The target was elicitin from Lagenidium giganteum.

Target sequence: MKLSVVTFAAIGLMASGIHAWSEEPCVFFERNKITRALTKLWGNSDVVACSNDSGYDITTASAGPTDEQLRNMCELDACKRVIKFIVSKDLPDCVFTTPSGVAKNMKGEAADFGPTCDALK

Starting nanobody, numbered sequentially like the target rather than by an antibody scheme: QVQLVESGGGLVQPGGSLRLSCVDSRSNSSYIFMNWYRQAPGKERELVAALYFERYTEYADSVKGRFTISRDNAKNTVYLQMRDLKPEDTAVYYCNLFGFDDDDDDPWGQGTQVTVSS

Predicted structure:
Amino acid sequence: MKLSVVTFAAIGLMASGIHAWSEEPCVFFERNKITRALTKLWGNSDVVACSNDSGYDITTASAGPTDEQLRNMCELDACKRVIKFIVSKDLPDCVFTTPSGVAKNMKGEAADFGPTCDALK
Amino acid sequence: QVQLVESGGGLVQPGGSLRLSCVDSRSNSSYIFMNWYRQAPGKERELVAALYFERYTEYADSVKGRFTISRDNAKNTVYLQMRDLKPEDTAVYYCNLFGFDDDDDDPWGQGTQVTVSS
């Protein structure tokens, strides 16, 4: 059984003065919490739709989305619902490394998605 | 509603061993995350062992090499084998089991007391 990790662009956002996300690696209980939350997305129809329609395969990606893929994600309701779900989980503020080696602060990436999309309009 | 029953605790001397058991009386064997936590008096509950996808294990540094989490699928039971017990292992131990569809707000069981005293 493979665990696919939902990944989002590492975006060079200009800080709006609200948050600086942690760069510290997640510790054991933090990784446990994140893994539990993300497996609720395994096989989720919105995750599948977001991946297919944006051109960014969240389940297999070894890097963040391209700028074009990110713009596509900003336009897709399925992607927005996935982000809203992740935000609702109140994940720990730490750097989670996927089995494929992608290191991301999942809380920060999800929280910054909305502002990032707004900046692209 | 899920009901988890922890058992197997007791009074043991330093260096001793205990095996804790966790049984779900309404089990459907779809669990993919199995965890053991402990809470000592006056301390926050801490995660001590995890079993992911019935295969991958992870442990808190304080118990690594001494504790082993496992599952007996035939009995639908999760175990925590504790060896070389120390006074700092004294706590109430709780299990927590999750499937794909379980809520994040699962209630805790009553736990099982482990006391390590000379």

All structures here were computed, and every change in binding was a prediction rather than a measurement.

The starting nanobody served as the template, the best design so far, and first received Tyr59Trp+Phe98Ile. Its Tyr59 in CDR2 grazed target Phe28, and its Phe98 in CDR3 lay against target Arg36. Here the edits lowered predicted binding. No reliable pose emerged. An aromatic face can stack on arginine as isoleucine cannot, but either edit could have been responsible.

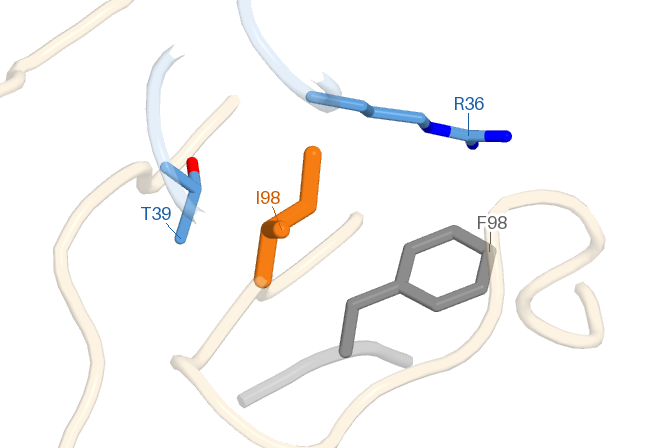
Phe98Ile is shown near target Arg36 and Thr39, with the old side chain gray, the new one orange and target residues blue. Dashes in these pictures mark polar contacts in a single prediction; the text counts only contacts that most of the models share.

Next came Tyr52Arg+Asp101Asn. The binder's Tyr52, in CDR2, packed against target Asn32 and hydrogen-bonded to it, while Asp101 in CDR3 brushed target Lys40. The modelled interface afterwards was much less stable. The binder could not be placed with confidence. Both edits made it more positive, plausibly a poor match for a target surface bearing Arg31, Arg36 and Lys40.

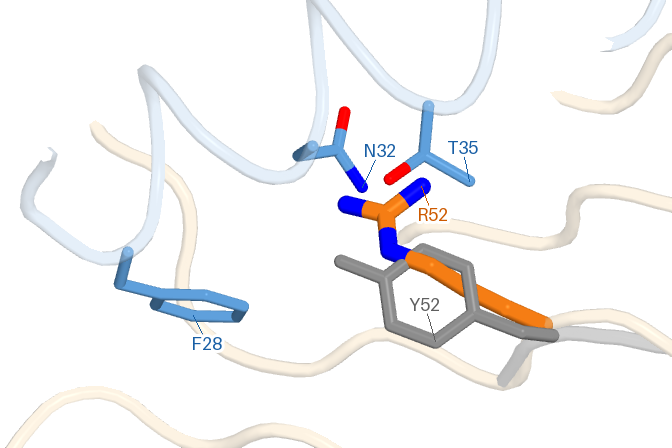
Tyr52Arg is overlaid on the template's pose beside target Phe28, Asn32 and Thr35.

Tyr52Arg+Asp102Tyr paired the same replacement of the ring on target Asn32 with an edit in CDR3, where Asp102 made a backbone hydrogen bond to target Lys40. What the pair did was sharply reduce predicted binding. The pose was again uncertain. A backbone bond can survive a side-chain swap, so suspicion fell more on the shared arginine or the lost negative charge.

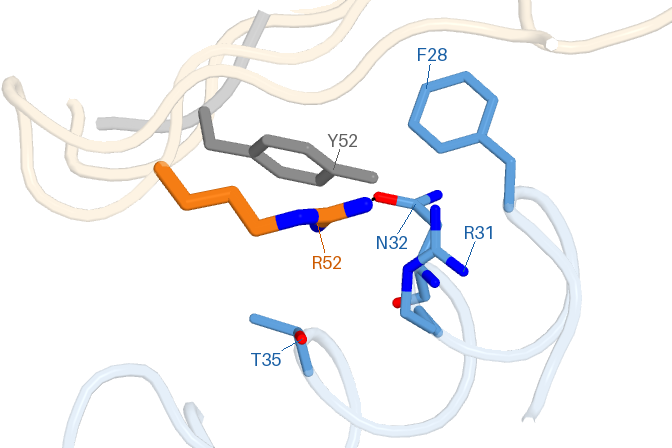
Tyr52Arg is shown with target Phe28, Arg31, Asn32 and Thr35.

In Glu58Arg+Asp106Asn, the CDR2 glutamate had rested on target Phe28 and formed a salt bridge with target Arg31, whereas Asp106 in CDR3 had no lasting contact. For this design, computed binding was far lower. No dependable pose was found. Reversing the charge at 58 probably turned attraction to Arg31 into repulsion.

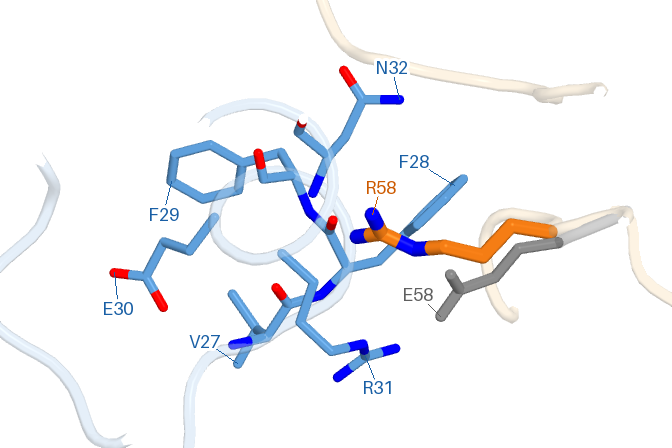
Glu58Arg is overlaid on the template's pose near target Phe28 and Arg31.

Ile32Ser+Tyr52Ile changed a CDR1 residue that lightly touched target Thr39, along with the tyrosine on target Asn32. Modelling suggested poorer binding. The contacts could not be read reliably. Isoleucine kept position 52 hydrophobic and uncharged, perhaps explaining a milder loss than with arginine, but lacked the ring's broad packing face.

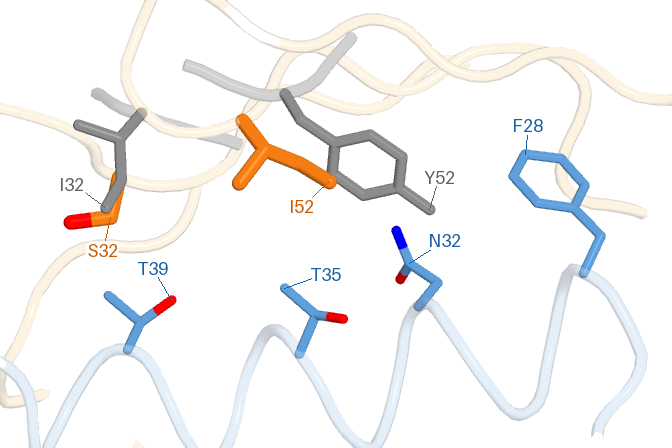
Tyr52Ile and Ile32Ser are shown with target Phe28, Asn32, Thr35 and Thr39.

Glu58Arg+Asp102Leu replaced the binder's salt-bridge partner for target Arg31 and the residue whose backbone bonded to target Lys40. With these in place, the binder was expected to bind much worse. Its position was unresolved. A second large loss with Arg58 strengthened the case for repulsion, although both designs had also removed a CDR3 acid.

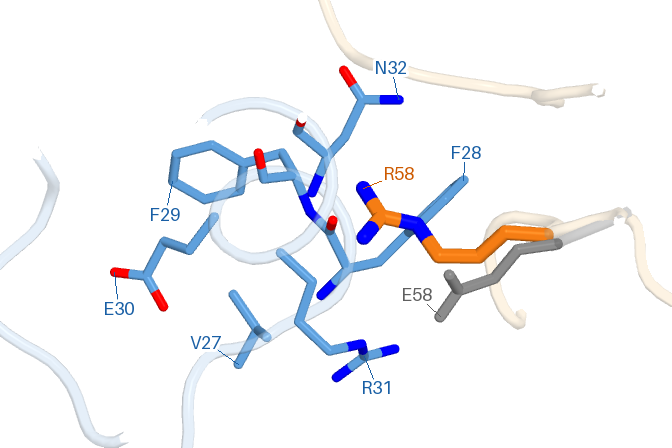
Glu58Arg is laid onto the template's pose beside target Phe28, Arg31 and Asn32.

Tyr52Ile+Phe53Trp altered neighbours in CDR2, the first lying on target Asn32 and the second just reaching target Thr39. Here the edits weakened predicted binding. No trustworthy pose resulted. The loss resembled that of the earlier Ile52 design, so the missing ring might have sufficed, leaving tryptophan's effect unknown.

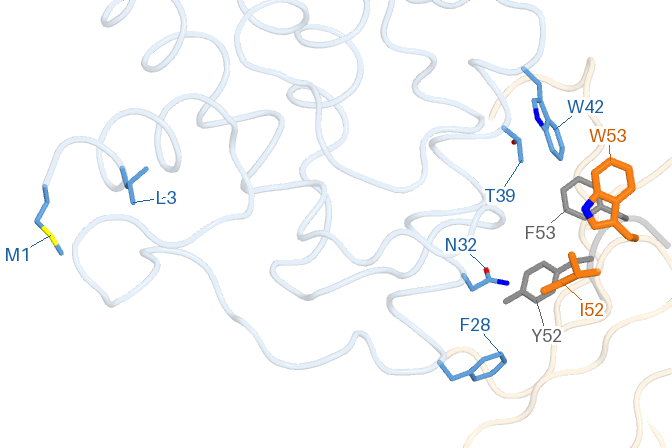
Tyr52Ile and Phe53Trp are shown near target Asn32, Thr39 and Trp42.

Phe100Ile+Asp101Tyr lay in CDR3, where Phe100 packed against target Trp42 and Asp101 skimmed target Lys40. The modelled interface was about as stable as before. Ile100 only grazed target Thr39 and Lys40, and Tyr101 held no consistent contact. Neither original side chain seemed essential, but with no gain the template stayed.

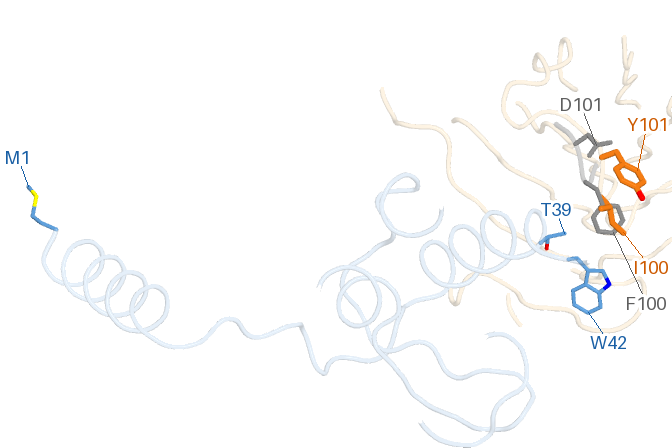
Phe100Ile and Asp101Tyr are shown with target Met1, Thr39 and Trp42.

Tyr52Arg+Asp103Gln exchanged the ring on target Asn32 and a CDR3 acid that brushed target Arg36 and Lys40. The effect was to cut predicted binding severely. The pose could not be established. Arg52 had now accompanied large losses with three different partners, making it the likeliest cause, though each partner also removed an aspartate.

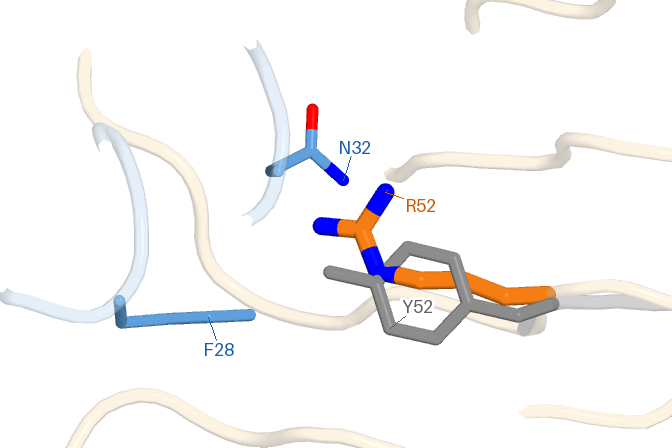
Tyr52Arg is overlaid on the template's pose next to target Phe28 and Asn32.

In Tyr52Thr+Asp104Tyr, the tyrosine on target Asn32 was changed together with a CDR3 aspartate that formed salt bridges to target Arg36, Lys40 and Lys89. For this pair, computed binding was lower. No convincing pose appeared. Threonine offered less packing surface and tyrosine no negative charge, and either could have explained the result.

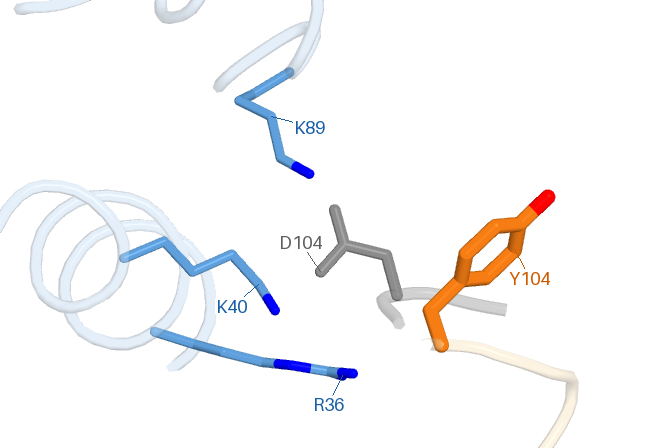
Asp104Tyr is laid onto the template's pose among target Arg36, Lys40 and Lys89.

Asn35Tyr+Asp106Phe put rings in place of a CDR1 asparagine, hydrogen-bonded to target Asn32, and a CDR3 aspartate without a steady partner. The prediction pointed to much poorer binding. The binder's placement was uncertain. Tyrosine may have been too bulky for the close polar pairing at 35, though losing Asp106 could also have mattered.

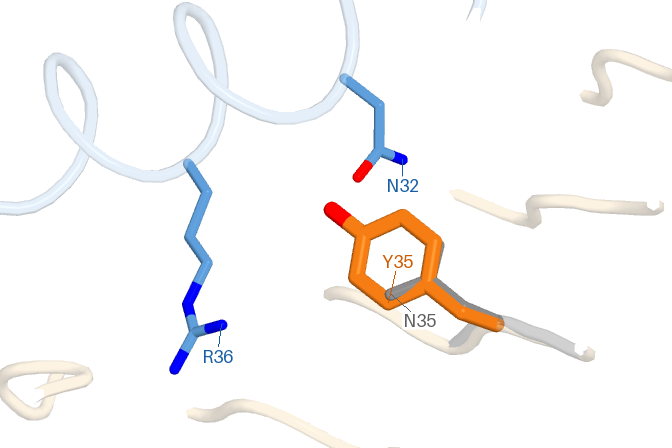
Asn35Tyr is overlaid on the template's pose near target Asn32 and Arg36.

Phe53Leu+Glu58Asp changed the CDR2 ring that grazed target Thr39 and the acid that met target Phe28 and Arg31. With both in place, the binder was predicted to bind far better, and this design became the template. Leu53 packed against target Thr39 and Trp42, while Asp58 kept both of glutamate's contacts. The binder's Tyr52 lost its hydrogen bond to target Asn32 but gained packing on Thr39. Binder Tyr56 reached target Pro99, and binder Ala50 left target Phe28. The shorter acid and branched leucine may together have let CDR2 settle more closely toward Trp42 and Pro99.

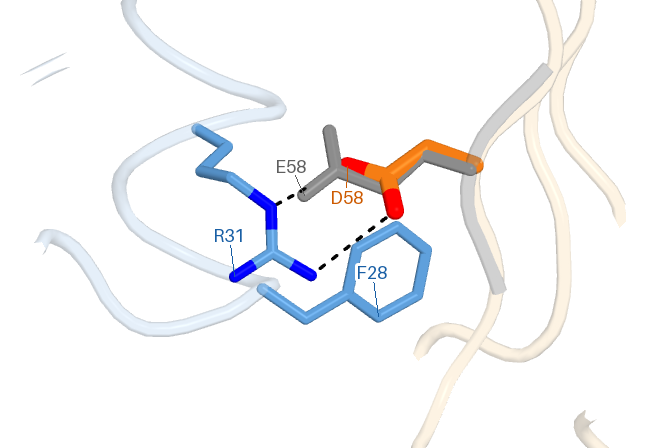
Glu58Asp is shown with target Phe28 and Arg31, the old binder overlaid on the new pose.

Ile32Ser+Leu53Asp was built on that template, in which both residues packed against target Thr39 and Leu53 also met target Trp42. Here the edits lowered predicted binding. Neither new residue kept a steady contact, and the binder's Tyr52 slipped from target Thr39 back to Asn32. Small polar groups probably could not cover the threonine methyl and tryptophan ring, so extra negative charge was evidently not useful everywhere.

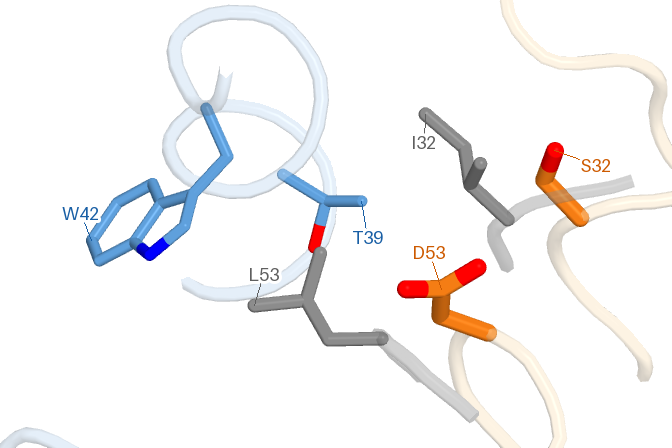
Leu53Asp and Ile32Ser are shown with target Thr39 and Trp42.

Tyr52Phe+Phe100Thr followed, with the template's Tyr52 lying on target Thr35 and Thr39 and its Phe100 now on target Lys40. The modelled interface was more stable, and both edits were carried forward into a new template. Phe52 kept both threonines and added target Trp42 and Pro99. Binder Thr100 and Ile32 also packed against Trp42, and Ala50 regained target Phe28, though Leu53 left target Thr39. Dropping the hydroxyl while keeping the ring plausibly suited this nonpolar patch, but the smaller residue at 100 may have shared the credit.

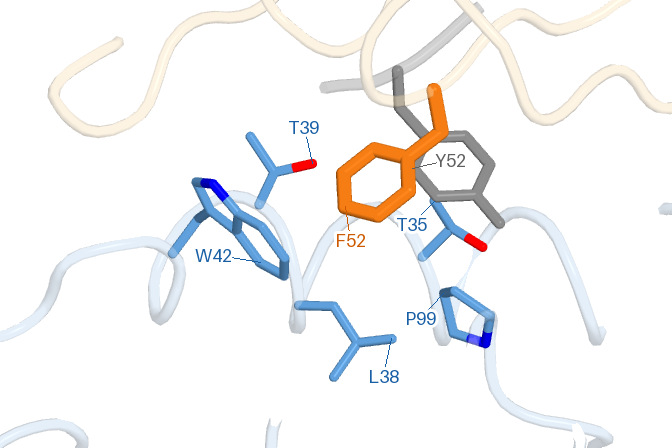
Tyr52Phe is shown among target Thr35, Leu38, Thr39, Trp42 and Pro99.

Phe33Leu+Phe98Val replaced a CDR1 ring spanning target Asn32, Thr35, Arg36 and Thr39, and the CDR3 ring on Arg36. What this did was leave predicted binding about as it was, so the template was kept. Leu33 retained only Thr35 and Arg36, while Val98 touched Arg36 and Thr39. Binder Tyr37 and Asn96 gained hydrogen bonds to Arg36 as Asp104 lost its salt bridge there, and the backbone bond to target Lys40 passed from Asp102 to Gly99. These gains and losses apparently balanced.

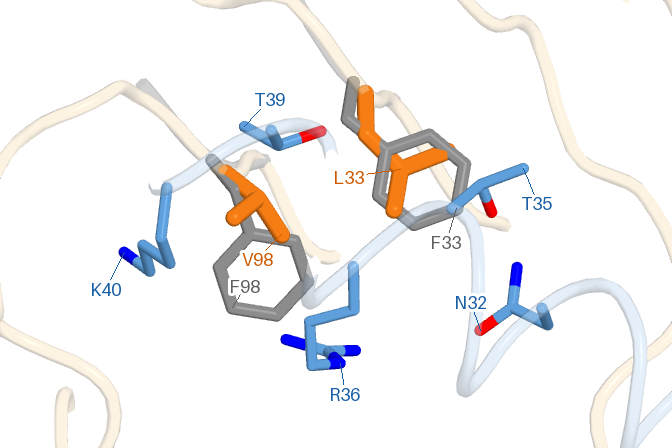
Phe33Leu and Phe98Val are shown with target Asn32, Thr35, Arg36, Thr39 and Lys40.

Asp58Glu+Phe98Ile lengthened the acid at target Phe28 and Arg31 and replaced the ring on target Arg36. For this design, computed binding was lower. Glu58 kept both contacts, and Ile98 touched Arg36 and Thr39, with much the same rearrangement around Arg36 as with valine. The binder's Phe52, however, lost target Pro99. The longer acid may have displaced CDR2, but Ile98 had appeared in an earlier loss too, so the cause remained open.

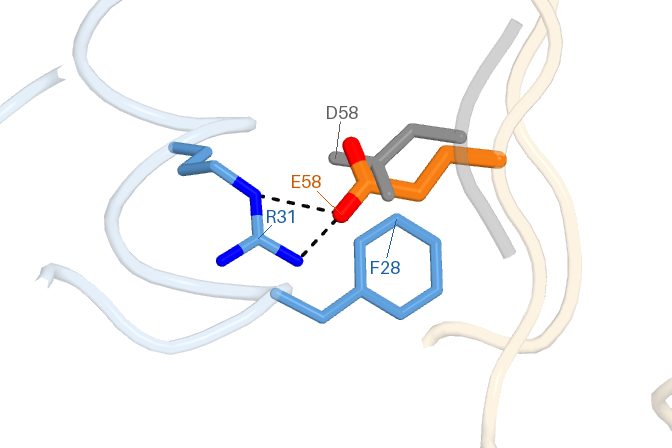
Asp58Glu is shown with target Phe28 and Arg31.

Tyr56Gly+Asp58Asn removed the CDR2 ring on target Pro99 and neutralised the acid at target Phe28 and Arg31. Modelling suggested far poorer binding. Neither new residue held a contact, and the binder shifted, bringing its framework Tyr37 and Arg45 onto target Phe28 while its Phe33 and Asn35 left target Asn32. Asparagine is nearly aspartate's size, which pointed to the importance of charge, although glycine could also have loosened the loop.

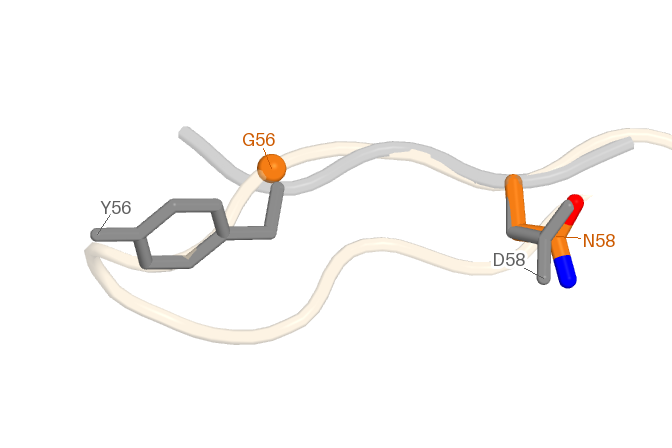
Asp58Asn and Tyr56Gly are shown with the old binder laid onto the new pose and no target residue close enough to draw.

Asp58Trp+Asp103Ser changed the same partner of target Phe28 and Arg31, plus a CDR3 acid that grazed target Arg36. With these in place, the binder was expected to bind much worse. Trp58 found no steady partner, and Ser103 only brushed Arg36 and Lys40. The pose moved again, with binder Tyr37 and Arg45 on target Phe28 and binder Phe33 losing much of its hold. Both shifted designs lacked the salt bridge at 58, suggesting that it helped fix the orientation.

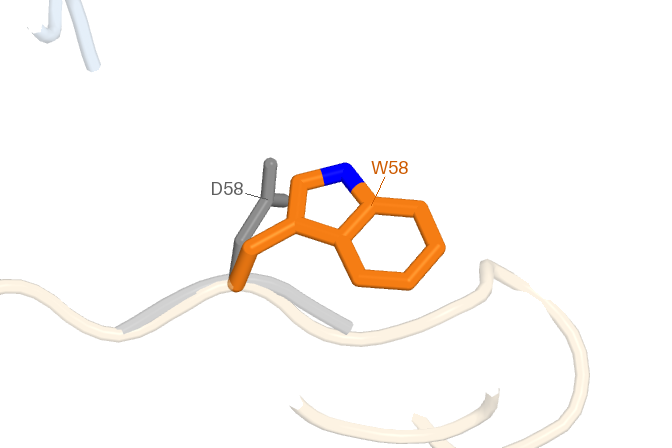
Asp58Trp is shown with the old binder laid onto the new pose and no target residue near enough to draw.

The best design overall carried Tyr52Phe+Phe53Leu+Glu58Asp+Phe100Thr. Its predicted binding was far better than the starting nanobody's, and its interface was modelled with moderate confidence.

Final sequence: QVQLVESGGGLVQPGGSLRLSCVDSRSNSSYIFMNWYRQAPGKERELVAALFLERYTDYADSVKGRFTISRDNAKNTVYLQMRDLKPEDTAVYYCNLFGTDDDDDDPWGQGTQVTVSS

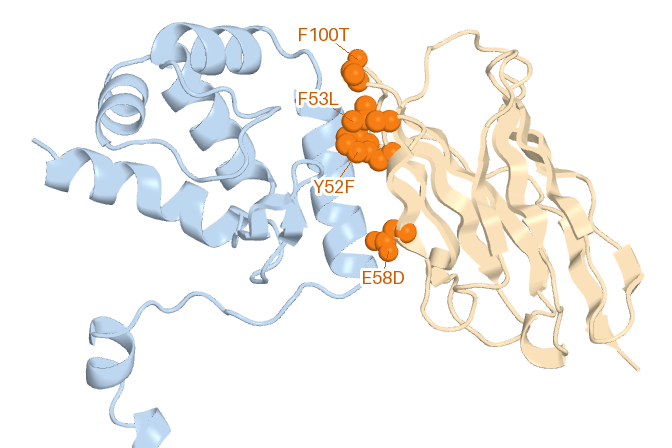
The final complex is shown with the target pale blue, the binder pale orange and the changed side chains as orange spheres.

The predictions favored an acid at binder position 58, best as aspartate, against target Arg31 and Phe28, with binder Leu47, Ala50 and Ala60 also covering Phe28. They favored nonpolar packing on target Thr35, Thr39, Trp42 and Pro99, supplied by a ring at 52, best as phenylalanine, together with Ile32, Leu53 and Tyr56. The best design also kept Asn35 bonded to target Asn32, Phe33 and Phe98 on target Arg36, and Asp104 paired with target Arg36 and Lys40. Positions 33, 98 and 100 tolerated some smaller side chains.

Because edits always came in pairs, each preference remained an inference. The predictions argued against arginine at 52 or 58, losing the ring at 52 or the charge at 58, a bulky residue at 35, and small polar residues at 32 and 53.